Biochemist: Which surface of the target does this antibody Fv cover?

Structural biologist: A mostly helical face, with its adjoining loops, of a carrier domain-containing protein from a Bacteroidota bacterium. Nothing here comes from an assay: structures and effects on binding alike are a model's predictions.

Biochemist: The target reads: MKAVDPVEFINHIRELLELEDSVEINLDSKHSDIEEWDSLVVLSFMAMVKEEYGVEIGGEDVRKATTLRHFYELISHKPLVNIEKK

The starting Fv reads: VH: EVQLVESGGGLVQPGGSLRLSCAASGFIFRIRRLHWVRQAPGKGLEWVAGIRLFRGKTYYADSVKGRFTISADTSKNTAYLQMNSLRAEDTAVYYCARDTFPHRFVFDYWGQGTLVTVSS VL: DIQMTQSPSSLSASVGDRVTITCRASQDIGYYVAWYQQKPGKAPKLLISWKGRLESGVPSRFSGSGSGTDFTLTISSLQPEDFATYYCQQYVNPPATFGQGTKVEIK

Here is the predicted structure of the unmutated complex.
Amino acid sequence: MKAVDPVEFINHIRELLELEDSVEINLDSKHSDIEEWDSLVVLSFMAMVKEEYGVEIGGEDVRKATTLRHFYELISHKPLVNIEKK
Amino acid sequence: EVQLVESGGGLVQPGGSLRLSCAASGFIFRIRRLHWVRQAPGKGLEWVAGIRLFRGKTYYADSVKGRFTISADTSKNTAYLQMNSLRAEDTAVYYCARDTFPHRFVFDYWGQGTLVTVSS
Amino acid sequence: DIQMTQSPSSLSASVGDRVTITCRASQDIGYYVAWYQQKPGKAPKLLISWKGRLESGVPSRFSGSGSGTDFTLTISSLQPEDFATYYCQQYVNPPATFGQGTKVEIK
């Protein structure tokens, strides 16, 4: 298991989505409730996870997850992969 | 291989216009942010404009706001900088740059640059 | 706008020397500093970003430290290929702003 800081994880998502400060998200947030969460955002999220955490997640992982906590836990337990390009 | 190739630079008189292009390859274009960063001869770096390609959010430096427009054609993997009302102080090499995930405004890949000269 | 002030503006050093370049932000920027290397006639190359993270392919002799307002780029043992101009840059808020550059010359 790798140490993933949950506060930094949420902040990375906020930065990826460029959310206004007034928009609240946390680990209990459902990605389906995030208006900006569409197929392009999913691709961006998968790329960010690989670049930042060295973990590959796929469409099946995304379909199974309902909350940001599920992604956080998935990333914390998945084996690292080689990051070839940035 | 990530590549960014700028074109469209040249000599133009004050008050004139130019359009710069940045052709991108080697990455999924529409999920990234692209930027223009300029460098006047013998001077440092100045960020000019940026675009978030998904949903088209744009950013401008105060020095160019109202005169420059950044845009993109995702079908061509190309970003553009339309420069109007050009001034001598706009003379610079203009670089196209990609920013990183998750942090915006950190530029991990750069083109070779295209020179814009504004003089009478 | 956040101003980034580099010191020194230029320096001369020998191969094998430890080189230190500093950068000061006009306000607290946390860890949101990046460092670039630029050789004559070439585009800048990203070396270091958030919390001193070294970019892929950048030699381990490069390191970044600091937080808040004071930041340092260190080259532990200067090599001939390190002759370049170095820029710091904040990215906490737009507009992204760069220091004025530090030219490193080999004696």
């Amino acid at each position: 298991m790798k140490a993933v800081d949950p506060v930094e994880f949420i902040n990375h998502i906020r930065e990826l989505l460029e959310l206004e400060d007034s928009v609240e998200i946390n680990l209990d947030s459902k990605h389906s409730d995030i208006e900006e969460w569409d197929s392009l955002v999913v691709l961006s999220f998968m790329a960010m996870v690989k670049e930042e955490y060295g973990v590959e997640i796929g469409g099946e992982d995304v379909r199974k997850a309902t909350t940001l906590r599920h992604f956080y836990e998935l990333i914390s337990h998945k084996p690292l992969v080689n990051i070839e390009k940035k | 291989e990530v590549q960014l190739v700028e074109s469209g630079g040249g000599l133009v008189q004050p008050g004139g216009s130019l359009r710069l292009s940045c052709a991108a390859s080697g990455f999924i274009f529409r999920i990234r942010r692209l930027h223009w960063v300029r460098q006047a001869p013998g001077k440092g770096l100045e960020w000019v404009a940026g675009i978030r390609l998904f949903r088209g959010k744009t950013y401008y430096a105060d020095s160019v706001k109202g005169r420059f427009t950044i845009s993109a054609d995702t079908s061509k993997n190309t970003a553009y900088l339309q420069m109007n009302s050009l001034r001598a102080e706009d003379t610079a090499v203009y670089y196209c740059a990609r920013d990183t995930f998750p942090h915006r405004f950190v530029f991990d890949y750069w083109g070779q640059g295209t020179l814009v000269t504004v003089s009478s | 706008d956040i101003q980034m002030t580099q010191s020194p503006s230029s320096l001369s050093a020998s191969v094998g020397d430890r080189v230190t370049i500093t950068c000061r932000a006009s306000q607290d920027i946390g860890y949101y500093v990046a460092w670039y290397q630029q050789k004559p006639g070439k585009a800048p190359k990203l070396l270091i970003s958030w919390k001193g993270r070294l970019e892929s392919g950048v030699p381990s002799r490069f390191s970044g430290s600091g937080s808040g307002t004071d930041f340092t780029l260190t080259i532990s043992s200067l090599q001939p290929e390190d002759f370049a101009t170095y820029y710091c840059q904040q990215y906490v808020n737009p507009p992204a702003t760069f220091g004025q550059g530090t030219k490193v010359e080999i004696k």

Numbering is sequential along each chain. Binder residues carry VH or VL, and the rest are the target's. Each round modifies the parent, the best design so far.

First comes VH p.Phe101Val, where the CDR-H3 ring rests against Leu16, Ser44, Ala47, Met48 and Glu51. How does it fare against the parent?

Structural biologist: It is predicted to fare worse, and cannot be placed reliably on the target. Valine may be too short to fill that largely hydrophobic patch.

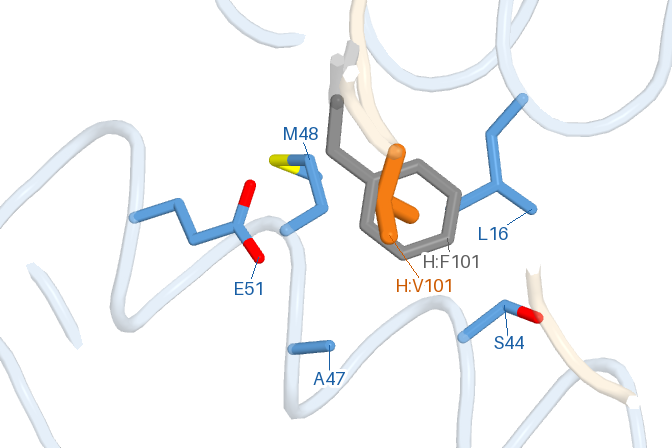
VH p.Phe101Val with Leu16, Ala47 and Met48, showing the old side chain in gray, the new in orange and target residues in blue. Throughout, dashed lines are the polar contacts of just the one model drawn; the discussion ignores those that don't recur across predictions.

Biochemist: Would VH p.Arg30Val make the binder better?

Structural biologist: That CDR-H1 arginine leans on Leu40. Probably not; the prediction looks worse. The binding geometry is uncertain, so the contacts offer no explanation.

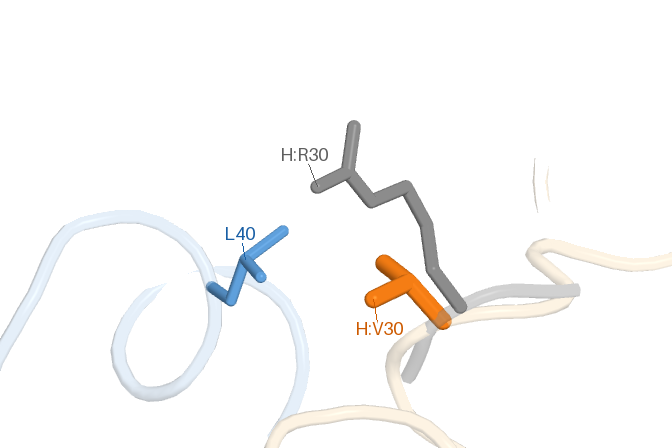
VH p.Arg30Val beside Leu40, with the variant overlaid on the parent's pose.

Biochemist: VH Ile31 lies against Leu43 and Ser44. Would VH p.Ile31Phe outcompete the parent?

Structural biologist: No, it would be expected to lose. No dependable pose emerges; perhaps the ring is too bulky so close to the helix.

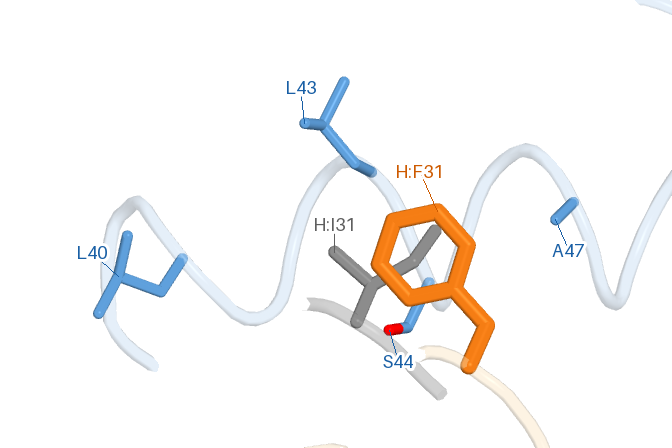
VH p.Ile31Phe with Leu40, Leu43, Ser44 and Ala47.

Biochemist: Back to the ring on the patch around Leu16 and Met48. How does VH p.Phe101Leu fare?

Structural biologist: Better, by prediction, so it becomes the parent. Leucine keeps Leu16 and Met48, and its backbone hydrogen-bonds to Glu51, while VH Pro102 gains contact with Glu15 and Leu16. Leucine probably reaches farther than valine yet lets the loop settle more easily than phenylalanine.

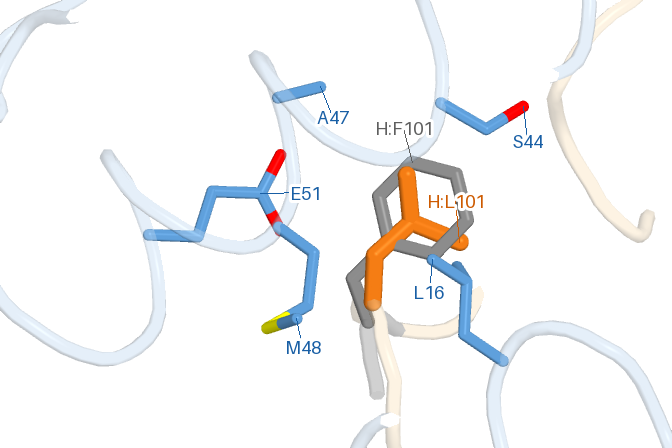
VH p.Phe101Leu with Leu16, Met48 and Glu51.

Biochemist: Would VH p.Phe27Gln/p.Pro102Leu improve it?

Structural biologist: The phenylalanine has no lasting contact, while the proline nestles among His12, Glu15, Leu16, Met48 and Glu52. Probably not; the prediction is far worse, with no trustworthy placement. Leucine might crowd the proline's site, but losing the phenylalanine could also unsettle CDR-H1.

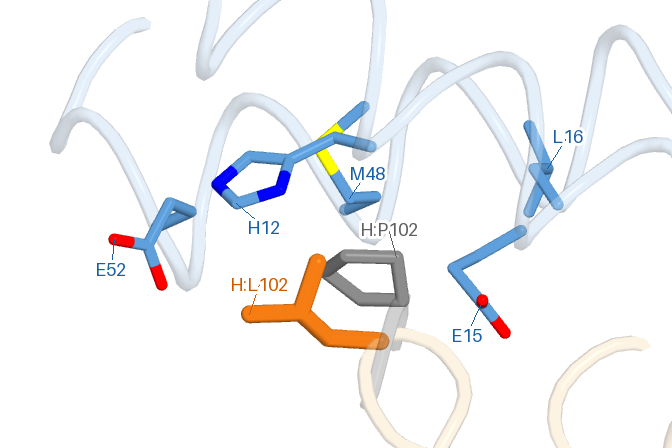
VH p.Pro102Leu with His12, Met48 and Glu52.

Biochemist: VL p.Val92Arg/p.Asn93Arg replaces CDR-L3 residues that have no regular target partner. Would it outcompete the parent?

Structural biologist: Yes, it is expected to, and both substitutions carry forward. VL Arg93 forms a salt bridge with Asp21, while VL Arg92 remains unpaired. Elsewhere, VH Lys57 loses its bridge to Glu18. Extra positive charge plausibly suits this acidic surface, though neither substitution is isolated.

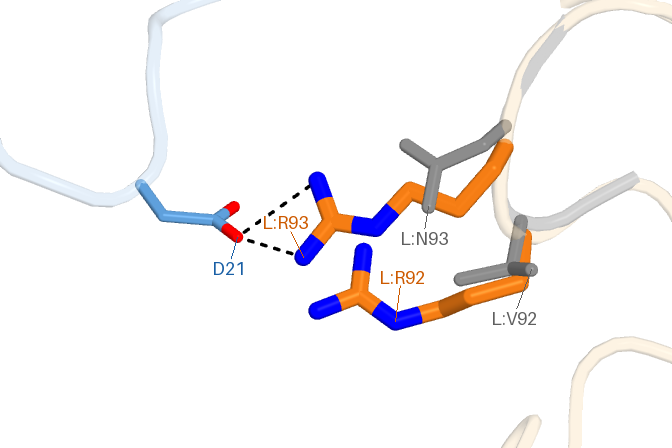
VL p.Val92Arg/p.Asn93Arg near Asp21, with the old binder overlaid on the new pose.

Biochemist: How does VH p.Arg52Val/p.Tyr59Pro/p.Arg98Glu compare?

Structural biologist: VH Arg52 forms a salt bridge with Glu18, VH Tyr59 hydrogen-bonds to it, and VH Arg98 grazes Lys86. The variant is predicted to fare far worse, and its pose is unresolved. Removing Glu18's partners, putting proline in a strand and reversing a charge could each hurt.

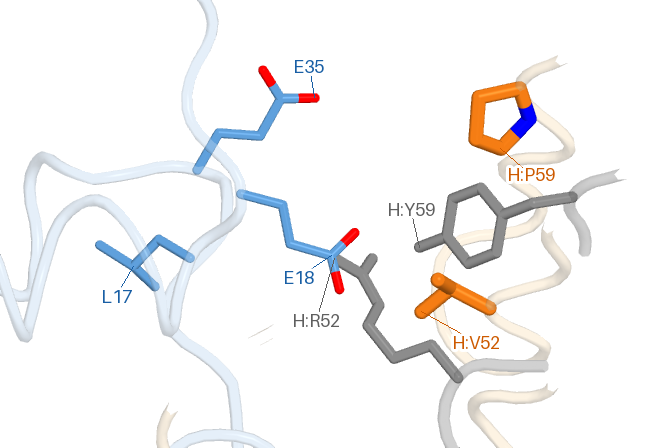
VH p.Arg52Val/p.Tyr59Pro with Leu17, Glu18 and Glu35.

Biochemist: Would VH p.Pro102Ser help? That proline still sits among His12, Glu15, Leu16, Met48 and Glu52.

Structural biologist: Probably, yes; it is predicted to be better and becomes the parent. Serine stays against His12, Met48 and Glu52, adding a backbone hydrogen bond with His12 and a hydrogen bond to Glu52. It seems small enough to fit, while supplying donors that proline lacks.

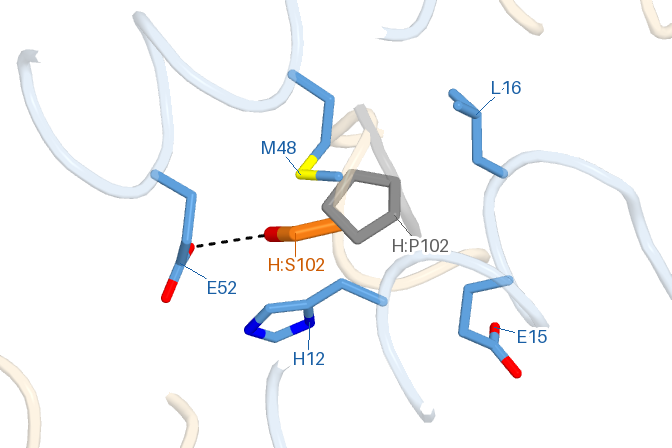
VH p.Pro102Ser with His12, Met48 and Glu52.

Biochemist: VH Thr100 only brushes Glu51. Would VH p.Thr100Pro beat the parent to the target?

Structural biologist: Plausibly not; they look evenly matched in the prediction, so the parent stays. Proline makes the same glancing contact, suggesting that this side chain contributes little directly.

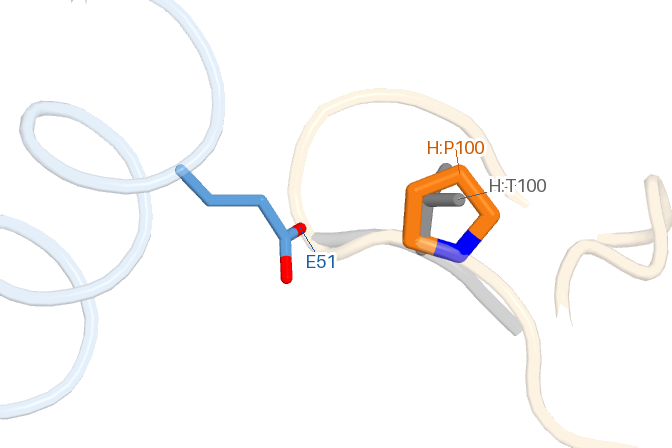
VH p.Thr100Pro beside Glu51.

Biochemist: How does VH p.His103Ala/VL p.Lys51Ala fare? The histidine rests on His12, and the lysine pairs with Glu8.

Structural biologist: About equally, as modelled, and the parent is kept. VH Ala103 just reaches Glu15, and the Glu8 salt bridge disappears. VL Trp50 trades Glu8 for His12, and VL Arg92 pairs with Asp21, so gains may offset losses.

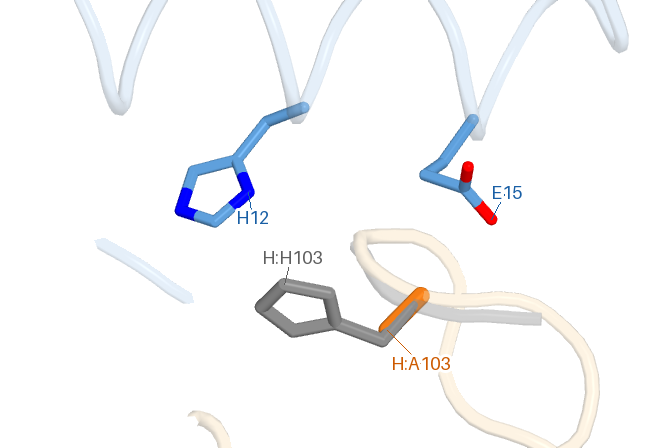
VH p.His103Ala with His12 and Glu15.

Biochemist: Would VH p.Arg33Asn/VL p.Lys51Tyr/VL p.Arg93Val make a better binder?

Structural biologist: The old residues form salt bridges with Glu18, Glu8 and Asp21, respectively. Probably not; the computed result is far worse. Asparagine and valine find no stable partner, tyrosine merely skims Glu8, and VH Tyr59 loses its hydrogen bond to Glu18. Stripping these positive charges together is the likely cost.

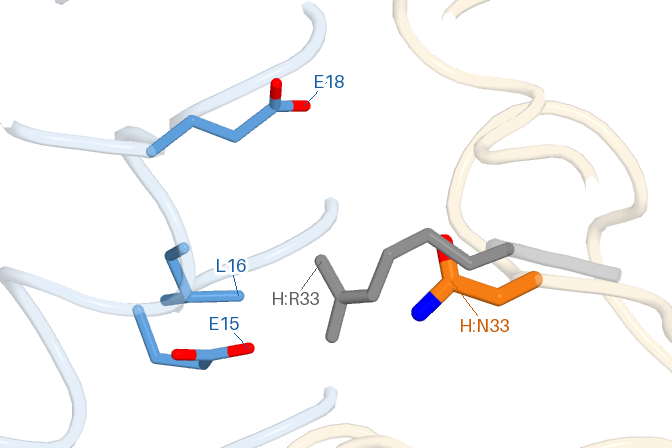
VH p.Arg33Asn with Glu15, Leu16 and Glu18.

Biochemist: VH p.Ser102Asp replaces the serine bonded to His12 and Glu52. Would it outcompete the parent?

Structural biologist: No, it is predicted to lose by a wide margin. Aspartate still touches His12 and Met48, but puts a negative charge beside Glu52, probably turning a hydrogen bond into repulsion.

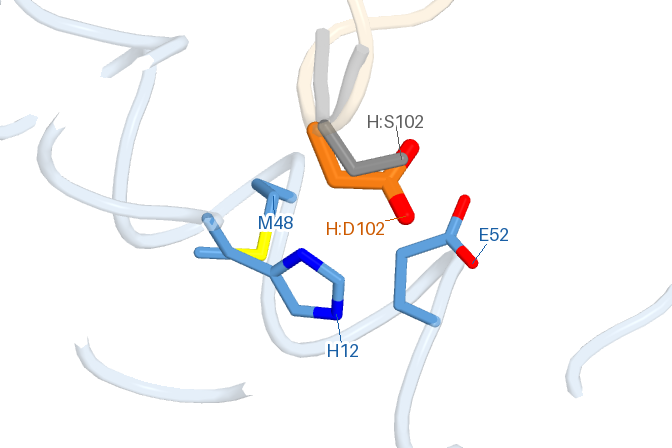
VH p.Ser102Asp with His12, Met48 and Glu52.

Biochemist: How does VH p.Phe54Leu/VH p.His103Ala/VL p.Pro94Arg do?

Structural biologist: The phenylalanine covers Leu40 and Val41, the histidine touches His12, and the proline has no consistent contact. The variant is predicted to do better and takes over as parent. Leucine covers the same residues, alanine grazes Glu15, and arginine has no fixed partner. The contacts don't explain the gain; longer-range attraction might contribute, but no single substitution can take the credit.

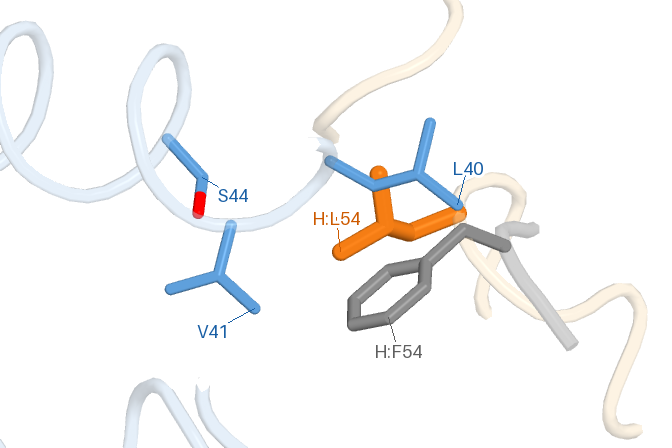
VH p.Phe54Leu with Leu40, Val41 and Ser44.

Biochemist: Would VH p.Arg52Asn/p.Thr100Pro be an improvement? The arginine pairs with Glu18 and bonds to Leu16's backbone, while the threonine brushes Glu51.

Structural biologist: Probably, yes; the prediction improves, and both are kept. Asparagine lies against Glu18 and hydrogen-bonds to it, while proline still hardly meets Glu51. VH Arg33 and VH Arg104 lose their Glu18 salt bridges, the former gaining a bond to Glu15's backbone. A compact neutral donor may fit better here. Proline alone made little difference, which points toward asparagine, though that round had a different parent.

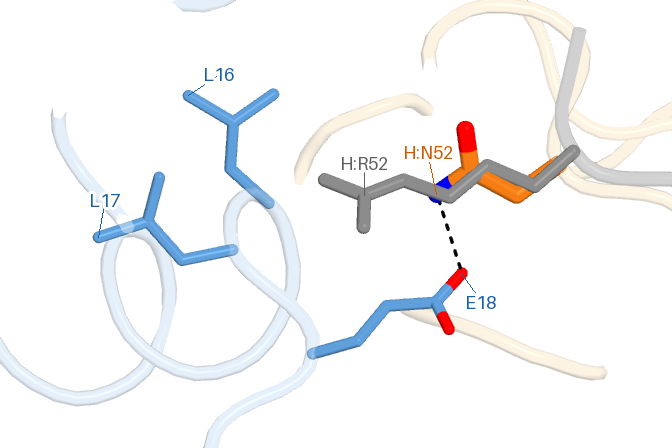
VH p.Arg52Asn with Leu16, Leu17 and Glu18.

Biochemist: Would VH p.Asn52Lys/p.Ser102Lys/p.Ala103Lys win out over the parent?

Structural biologist: The asparagine holds Glu18, the serine bonds to His12 and Glu52, and the alanine skims Glu15. No, it is expected to lose heavily, with no credible pose. Lysine may be too long for the serine's site, though any of these substitutions could be responsible.

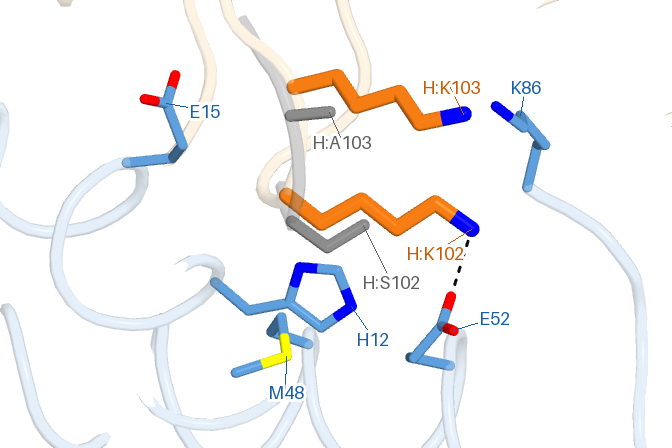
VH p.Ser102Lys/p.Ala103Lys with His12, Glu15, Met48 and Glu52.

Biochemist: How does VH p.Arg32His/VH p.Ser102Tyr/VL p.Lys51His fare?

Structural biologist: The arginine pairs with Glu51, the serine bonds to His12 and Glu52, and the lysine now scarcely reaches Glu8. The variant fares far worse in the prediction, and the pose shifts. VH His32 only grazes Glu51, and VL His51 makes no sustained contact. Tyrosine keeps the backbone bond with His12 and adds Leu16, but loses the Glu52 hydrogen bond. Its bulk and the missing salt bridge are both plausible causes.

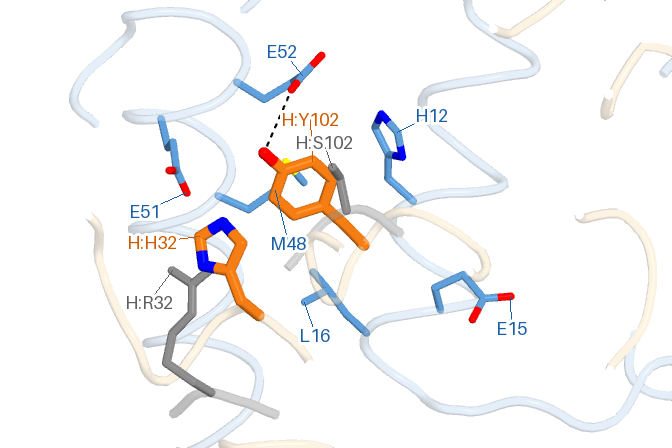
VH p.Arg32His/p.Ser102Tyr with His12, Leu16, Glu51 and Glu52.

Biochemist: Which design is best overall?

Structural biologist: The parent from round fourteen, predicted to be far better than the start, with a confidently modelled interface. It carries VH p.Arg52Asn/p.Phe54Leu/p.Thr100Pro/p.Phe101Leu/p.Pro102Ser/p.His103Ala and VL p.Val92Arg/p.Asn93Arg/p.Pro94Arg.

Its sequence is: VH: EVQLVESGGGLVQPGGSLRLSCAASGFIFRIRRLHWVRQAPGKGLEWVAGINLLRGKTYYADSVKGRFTISADTSKNTAYLQMNSLRAEDTAVYYCARDPLSARFVFDYWGQGTLVTVSS VL: DIQMTQSPSSLSASVGDRVTITCRASQDIGYYVAWYQQKPGKAPKLLISWKGRLESGVPSRFSGSGSGTDFTLTISSLQPEDFATYYCQQYRRRPATFGQGTKVEIK

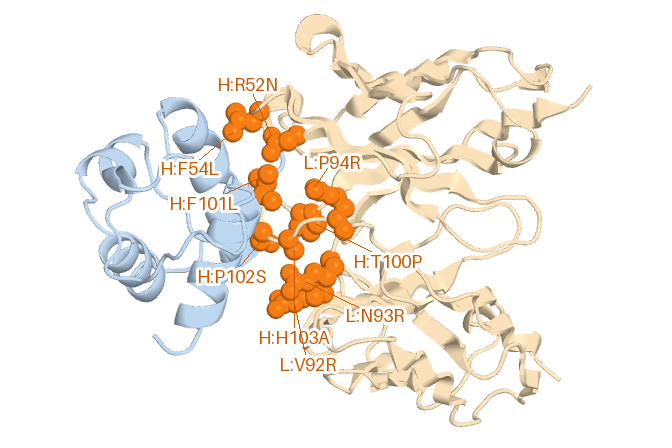
The final complex, with the target in pale blue, the binder in pale orange and side chains that differ from the start as orange spheres.

Biochemist: So what does this target want from a binder?

Structural biologist: The predictions favor a closely fitted center with a positive rim. The clearest evidence, from single substitutions, is in CDR-H3: a medium-sized hydrophobe, VH Leu101, on Leu16, Ala47 and Met48, and a small hydrogen-bond donor, VH Ser102, between His12 and Glu52. Aliphatic VH Ile28, VH Ile31 and VH Leu54 cover the stretch from Leu40 to Ser44.

Around them, VH Arg32 and VH Arg98 pair with Glu51, VH Arg55 with Asp38, VH Arg104 with Glu15, VL Arg53 with Glu52, and VL Arg93 with Asp21. Glu18 accepts neutral donors, VH Asn52 and VH Tyr59. None of these pairings is isolated by a single substitution.

The predictions argue against valine at VH 30 or VH 101, phenylalanine at VH 31, and especially an acid beside Glu52. Less certainly, because those substitutions come in combinations, they disfavor large side chains at VH 102, even positive ones, and stripping several basic residues from the rim at once.